# Reshaping a minibinder against a SET domain protein

The binder covered a surface rich in aromatic side chains, with exposed backbone and scattered charges, on a SET domain-containing protein from Betaproteobacteria. This 71-residue minibinder met its target mainly through its third and fourth helices.

Target sequence: MAIDKTRLIDHLQTEVYCRLGISKVHGIGVFALRSIPKGAKPLVSLIKIKEFDFTKKEIKKLPASVRKEVEMFCYYDSKKYMVPSIGLNSMNMAFYMNHSKEPNVRYLKNGDIVALKQIKTDEELFFDYDEAFGEKHTF

Starting binder: AVRKFLKSEFGADLSYRELLEKAREAERRDPDRFKERLNEGMADFYRDYGWEAVALVRQYFLAKVRGEIPP

Computed backbone of the complex, before any changes:
């Protein structure tokens, strides 16, 4: 997680578009801090987070409540669990994104989020969980 | 990912509502096996979009399966 200060300054100057806030539709939501142009990436991840492989045996040694939390936030298959190196106490802003049938953002295949249209200051960001990542947005 | 999983698991000719009903029955009958099958069906999605995207979509889908939000 070593990011130099120059890159962080650039991020703060050019890549921060969002804030959390109280949603009129559901709990906490993600809002435009300032106008987001169509095609912009308003939630760029500053760092790439590694995941570690855990065996089922290792996961079974955890408290039962923690195991359930791992199953909520981490990918796993029949052989192993992949747990992010930052642990389970650091969530990013995108986890608060609410659903709409009229979304203004979508995910790209690299995990970035892109604006489908201009999003005005203080408008809430939504994506369409039903259409999810994109068969509708592929040509 | 979720539509492909449903069609592969329960039948390509079923409507979305019918697929969700089949998913609800399967999840009720054996929740652990249902989750295992779902994650297996999301392997390409995980590779393409990452763990955060899986968490969001999976949670939303499970809420629909359990009847906690509308289809």
């Amino acid at each position: 997680m070593a990011i130099d200060k120059t890159r962080l300054i650039d991020h703060l100057q050019t890549e921060v578009y969002c804030r959390l806030g109280i949603s009129k539709v559901h709990g906490i939501g993600v809002f435009a801090l300032r106008s987001i142009p169509k095609g912009a990436k308003p939630l760029v991840s500053l760092i790439k987070i590694k995941e570690f492989d855990f065996t089922k045996k290792e996961i079974k040694k955890l408290p039962a409540s923690v195991r359930k939390e791992v199953e909520m936030f981490c990918y796993y298959d029949s052989k192993k669990y992949m747990v992010p190196s930052i642990g389970l106490n650091s969530m990013n802003m995108a986890f608060y994104m609410n659903h709409s049938k009229e979304p203004n953002v979508r995910y790209l295949k690299n995990g970035d989020i892109v604006a489908l249209k201009q999003i005005k200051t203080d408008e809430e960001l939504f994506f369409d969980y039903d259409e999810a990542f994109g068969e509708k947005h592929t040509f | 990912a979720v539509r492909k999983f449903l069609k592969s698991e329960f039948g390509a000719d079923l409507s979305y509502r019918e697929l969700l009903e089949k998913a609800r029955e399967a999840e009720r009958r054996d929740p652990d096996r249902f989750k295992e099958r779902l994650n297996e069906g999301m392997a390409d999605f995980y590779r393409d979009y990452g763990w955060e995207a899986v968490a969001l979509v999976r949670q939303y889908f499970l809420a629909k399966v359990r009847g906690e939000i509308p289809p």

All structures and effects on binding were computed, not measured. Each step altered the template, meaning the best design so far, and substitutions were always in the binder.

## Leucine 56 to methionine and arginine 58 to lysine

On helix 4, Leu56 rested against target Phe95, Tyr107 and Phe127, while Arg58 hydrogen-bonded to the backbone of target Glu71, Met72 and Cys74. The pair of substitutions was predicted to improve binding and entered the template.

Met56 exchanged target Phe127 for Ala94 and Tyr129; Lys58 preserved the backbone bonds and also leaned on target Met72. Either flexible chain may have fitted more snugly.

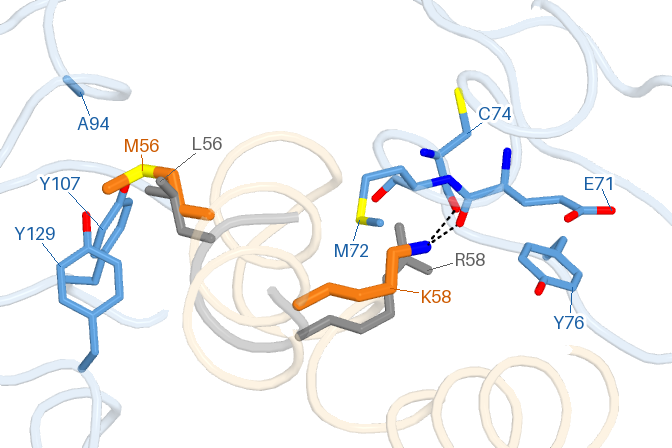
Leucine 56 to methionine and arginine 58 to lysine (old gray, new orange), with target Glu71, Met72, Cys74, Ala94 and Tyr129 (blue). Throughout, dashed lines are the polar contacts of just the one model drawn; the text counts only contacts that most of the models share.

## Aspartate 32 to arginine and glutamate 52 to isoleucine

Asp32, on helix 3, lay near the like-charged target Glu71. Glu52, on helix 4, hydrogen-bonded to target Asn92 and touched Phe95. Predicted binding was essentially unchanged, so the template stood.

Arg32 met another like charge, target Arg67, and Ile52 replaced the hydrogen bond with packing. Gains and losses may have cancelled.

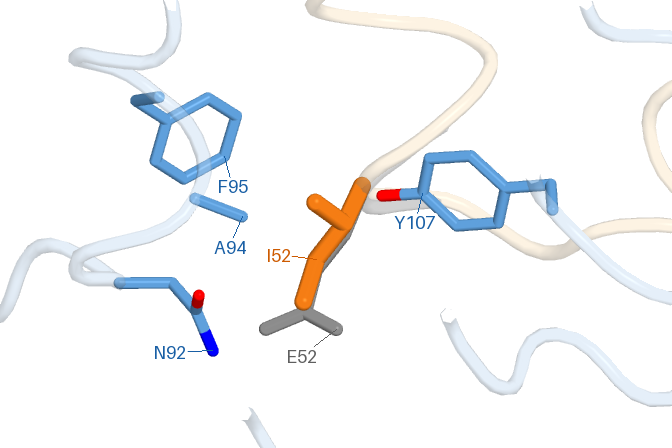
Glutamate 52 to isoleucine, beside target Asn92 and Phe95.

## Valine 2 to proline and aspartate 32 to arginine

Val2, on helix 1, had no lasting target contact, and Asp32 still faced target Glu71. Together these substitutions were predicted to improve binding, and both were kept.

Arg32 formed a salt bridge with target Glu71, though still near Arg67. Binder Pro2, Leu38, Met42 and Val57 gathered around target Phe139. Covering that ring may have helped, but neither substitution was tested alone.

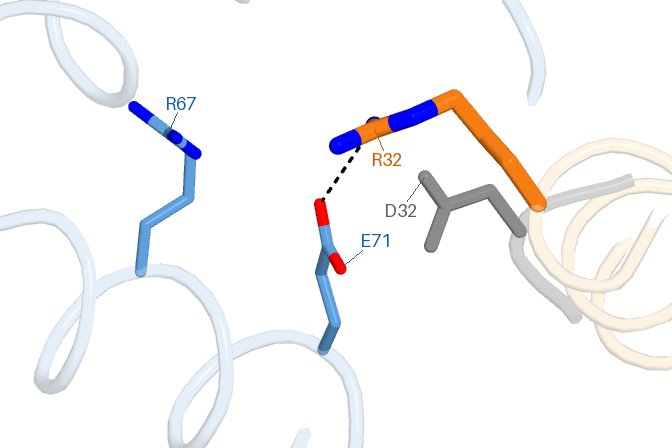
Aspartate 32 to arginine, with target Arg67 and Glu71.

## Lysine 58 to phenylalanine

Lys58 donated hydrogen bonds to the backbone of target Glu71, Met72 and Cys74. Phenylalanine was predicted to impair binding and was discarded.

The ring found no stable contact, and several binder contacts with target Phe139 disappeared. Backbone carbonyls pair well with a donor, which this side chain lacks, a likely reason for the setback.

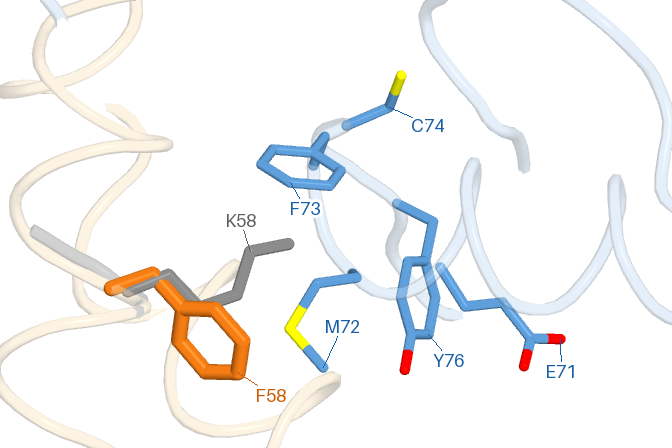
Lysine 58 to phenylalanine, near target Glu71, Met72 and Cys74.

## Arginine 32 to glutamate

Arg32 paired with target Glu71 while lying close to Arg67. Reversing its charge left predicted binding about the same, and arginine stayed.

Glu32 faced a like charge in target Glu71. The salt bridge therefore seemed to offer little net benefit, perhaps because either charge met repulsion here.

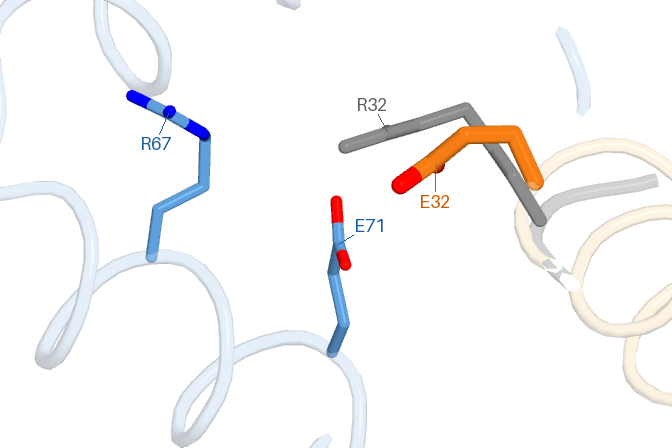
Arginine 32 to glutamate, with target Arg67 and Glu71.

## Phenylalanine 5 to asparagine and glutamate 40 to aspartate

Phe5, on helix 1, touched target Phe139, and Glu40, on helix 3, lay against target Asp77. The combination was predicted to impair binding severely and was rejected.

The variant could not be placed reliably, leaving its contacts unknown. Losing an aromatic ring, shortening the acidic chain, or both could have been responsible.

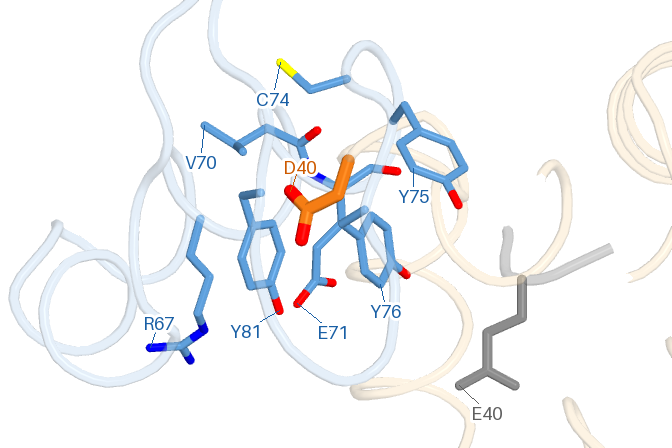
Glutamate 40 to aspartate, overlaid on the template's pose, with target Tyr75, Tyr76 and Tyr81.

## Tryptophan 51 to methionine

Trp51, on helix 4, nestled among target Glu51, Pro84 and Phe95. Its replacement was predicted to impair binding, so tryptophan remained.

Met51 reached target Ile49 and retained Glu51 and Pro84, but lost Phe95. A slender chain probably covered this patch less fully than the broad indole ring.

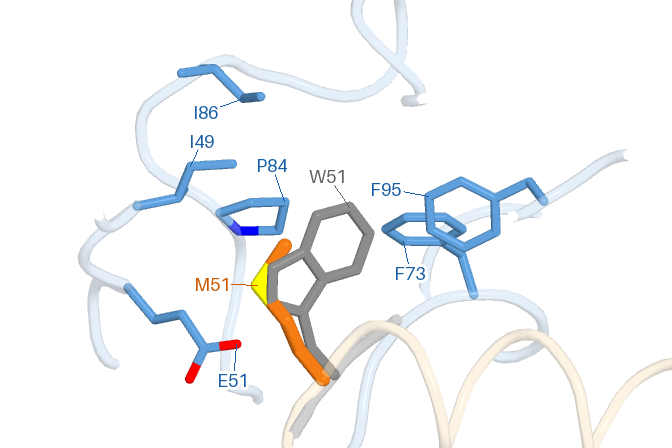
Tryptophan 51 to methionine, among target Ile49, Glu51, Pro84 and Phe95.

## Lysine 4 to glutamine and asparagine 39 to isoleucine

Lys4, on helix 1, contacted target Thr138 and Phe139; Asn39, on helix 3, contacted target Tyr76. This variant was predicted to impair binding greatly and went no further.

No trustworthy arrangement of the complex emerged to explain why. Isoleucine may have suited the target loop less well than a polar amide, although the loss of lysine could also have mattered.

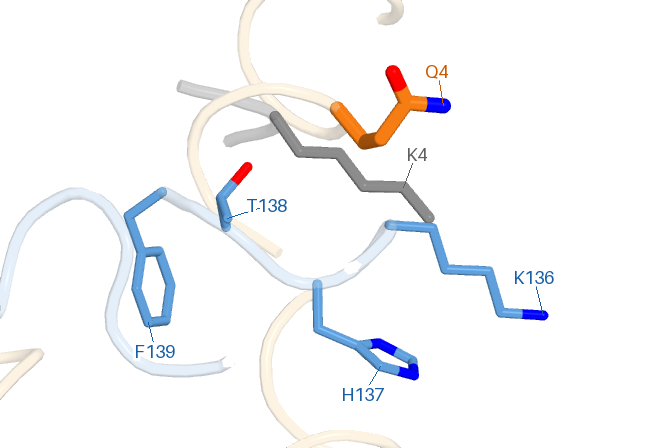
Lysine 4 to glutamine, beside target Thr138 and Phe139.

## Valine 54 to phenylalanine

Val54, on helix 4, touched target Tyr75. The larger residue was predicted to improve binding and joined the template.

Phe54 spanned target Cys74 and Tyr75, plausibly filling space that valine left open. Binder Arg32 also gained packing and a backbone hydrogen bond with target Tyr76, while several contacts with target Phe139 lapsed.

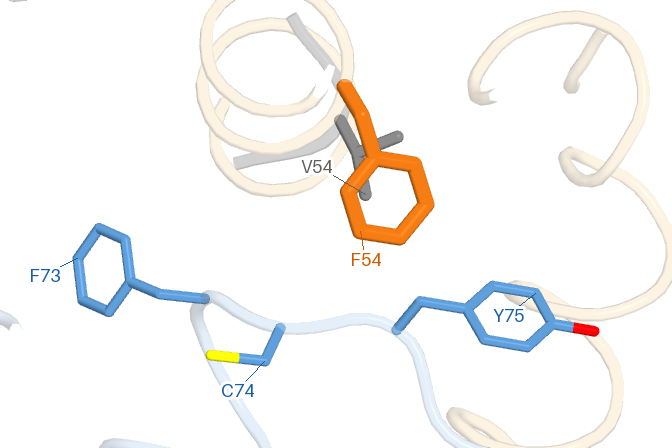
Valine 54 to phenylalanine, with target Phe73, Cys74 and Tyr75.

## Phenylalanine 61 to leucine

Phe61, on helix 4, made no persistent contact with the target. Leucine was predicted to impair binding and was not adopted.

Leu61 made none either, so direct contacts did not explain the result. Binder Arg32 lost its links to target Glu71 and Tyr76, hinting that the ring had supported the interface indirectly.

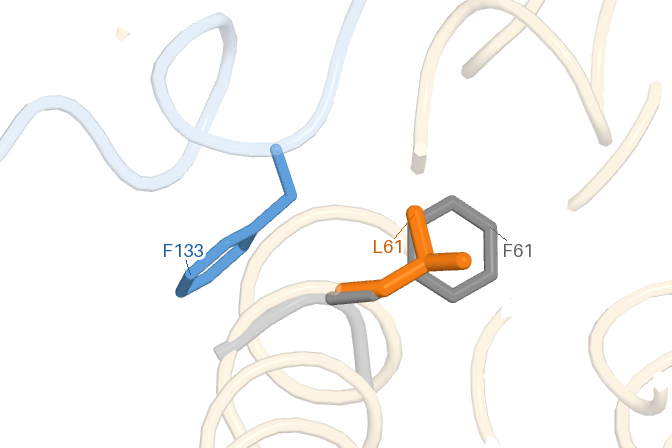
Phenylalanine 61 to leucine, with target Phe133.

## Arginine 3 to leucine and glutamate 40 to aspartate

Arg3, on helix 1, grazed target Glu135, and Glu40 rested on target Asp77. A large impairment of binding was predicted, and the template was retained.

Leu3 had no regular partner, Asp40 scarcely reached target Asp77, and binder Arg32 let go of target Tyr76. The shorter acid may have unsettled helix 3, though its effect was not isolated.

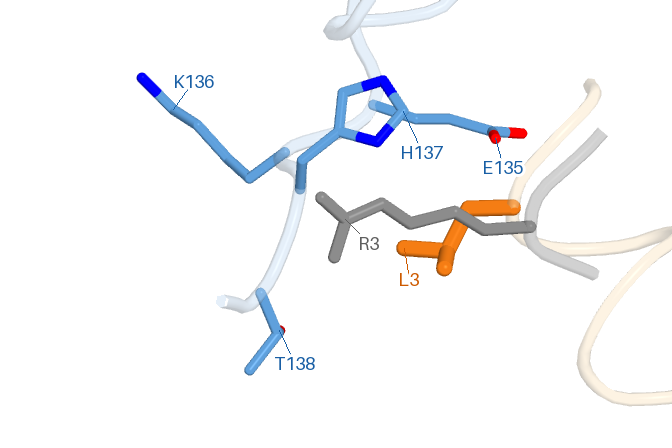
Arginine 3 to leucine, near target Glu135 and Lys136.

## Glutamate 40 to aspartate and glutamate 52 to arginine

Glu40 adjoined target Asp77, while Glu52 touched target Ile49 and Phe95 and hydrogen-bonded to Asn92. Changing both was predicted to impair binding sharply; neither substitution was kept.

Asp40 only brushed target Tyr75 and Asp77. Arg52 lay against target Asn92 and Phe95 without the hydrogen bond. Aspartate 40 had now appeared in three severe setbacks, suggesting that glutamate's extra reach mattered, but always alongside another substitution.

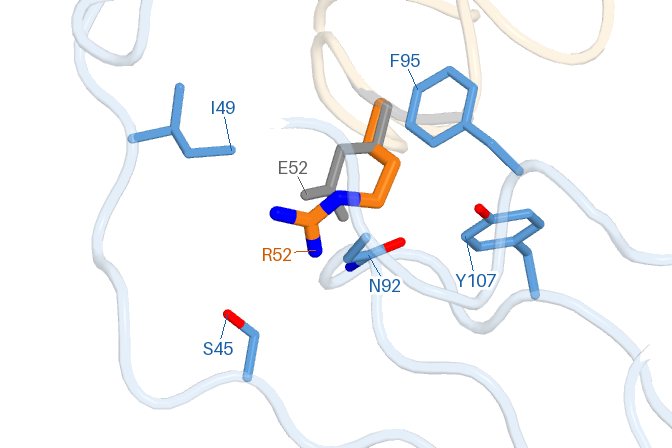
Glutamate 52 to arginine, with target Ile49, Asn92 and Phe95.

## Phenylalanine 45 to leucine and phenylalanine 54 to isoleucine

Phe45, on helix 3, skimmed target Ala132, and Phe54 covered target Cys74 and Tyr75. Removing both rings was predicted to impair binding greatly, so they stayed.

Leu45 met target Phe133, while Ile54 held only target Tyr75, as valine had. This fitted a preference for a ring at binder position 54, although Leu45 may have shared the blame.

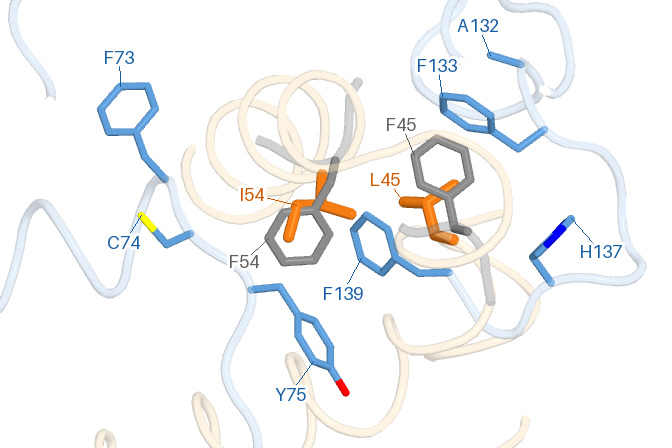
Phenylalanine 45 to leucine and phenylalanine 54 to isoleucine, with target Cys74, Tyr75, Ala132 and Phe133.

## Alanine 1 to phenylalanine and lysine 58 to tryptophan

The terminal Ala1 touched target Phe133, and Lys58 engaged the backbone of target Glu71, Met72 and Cys74. These substitutions were predicted to impair binding and were dropped.

Phe1 settled on no target residue, and Trp58 bonded only to the backbone of target Met72. A rigid indole probably served the carbonyls less well than lysine, but Phe1 may also have contributed.

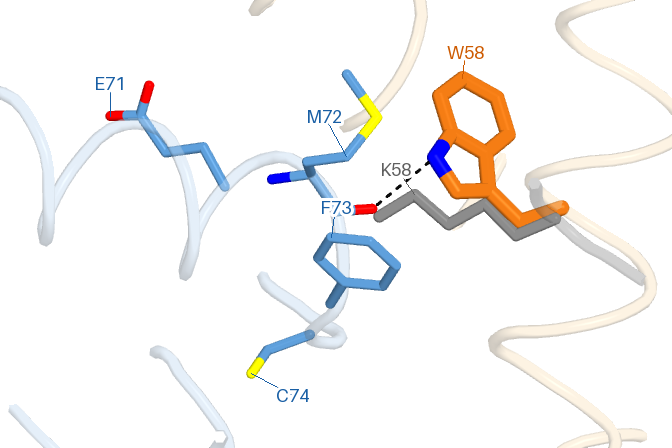
Lysine 58 to tryptophan, beside target Glu71, Met72 and Cys74.

## Arginine 66 to proline

Arg66, late in helix 4, leaned on target Met72. Proline was predicted to impair binding severely and was set aside.

The contact vanished and the binder shifted on the target. Proline lacks the backbone amide hydrogen that helices use, so it may have distorted this one.

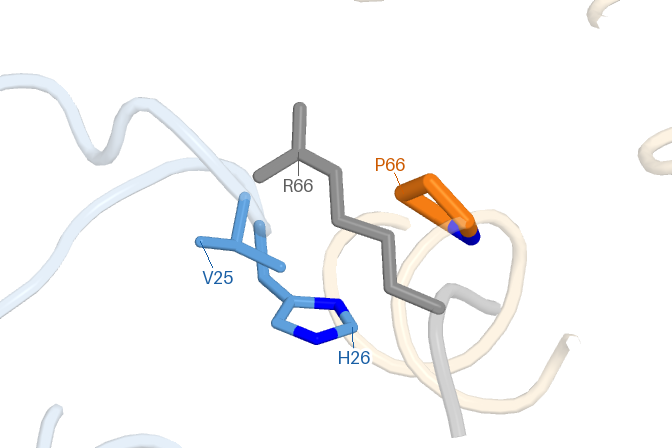
Arginine 66 to proline, with the old binder overlaid on the new pose, near target Val25 and His26.

## Glutamate 36 to tyrosine

Glu36, on helix 3, lay along target Tyr76, Asp77 and Ser78, hydrogen-bonding to the serine's backbone. The substitution was predicted to impair binding greatly, leaving the template unchanged.

The binder's position became too uncertain to assign contacts. The bulky ring may have crowded the loop or sacrificed the hydrogen bond.

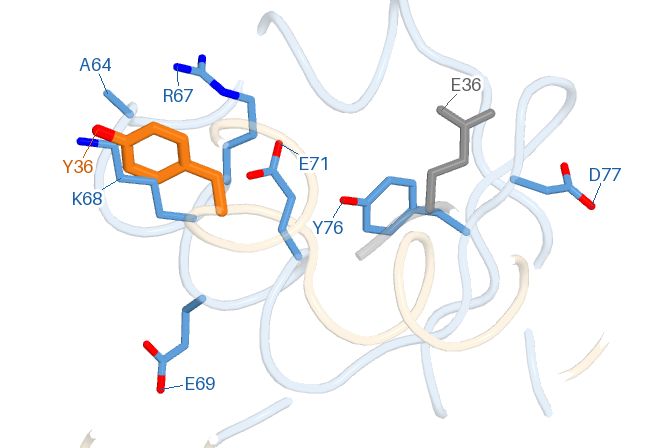
Glutamate 36 to tyrosine, overlaid on the template's pose, with target Glu71, Tyr76 and Asp77.

## The resulting design

The best design arose from valine 54 to phenylalanine and also carried Pro2, Arg32, Met56 and Lys58. Its interface was modelled with confidence, and its predicted binding was far better than at the start.

Final binder: APRKFLKSEFGADLSYRELLEKAREAERRDPRRFKERLNEGMADFYRDYGWEAFAMVKQYFLAKVRGEIPP

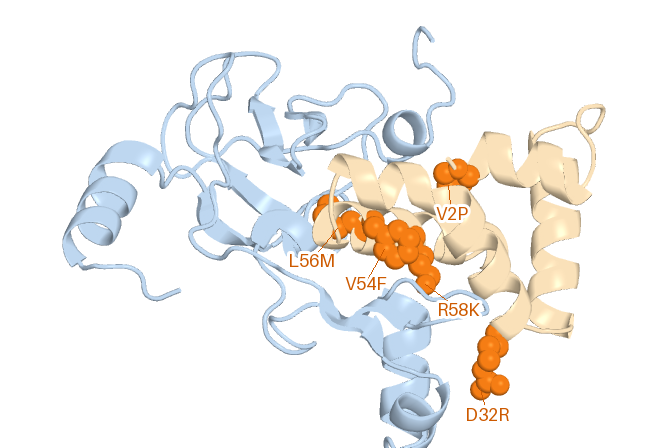
The final complex, with the target pale blue, the binder pale orange and side chains differing from the start as orange spheres.

## What this target wants

The predictions favored an interface carried by binder helices 3 and 4. On helix 4, they preferred large aromatics: Trp51 against target Pro84 and Phe95, and Phe54 against target Cys74 and Tyr75. Binder position 58 suited a flexible donor to the target backbone, with lysine favored jointly with the nonpolar Met56.

On helix 3, they favored keeping polar Glu36 along the target loop from Tyr75 to Ser78 and, less certainly, binder Asn39 and Glu40. Binder position 32 tolerated either charge. The predictions argued against aromatic rings at binder positions 36 and 58, proline at 66, and trimming Phe61, even though it lacked a steady target contact.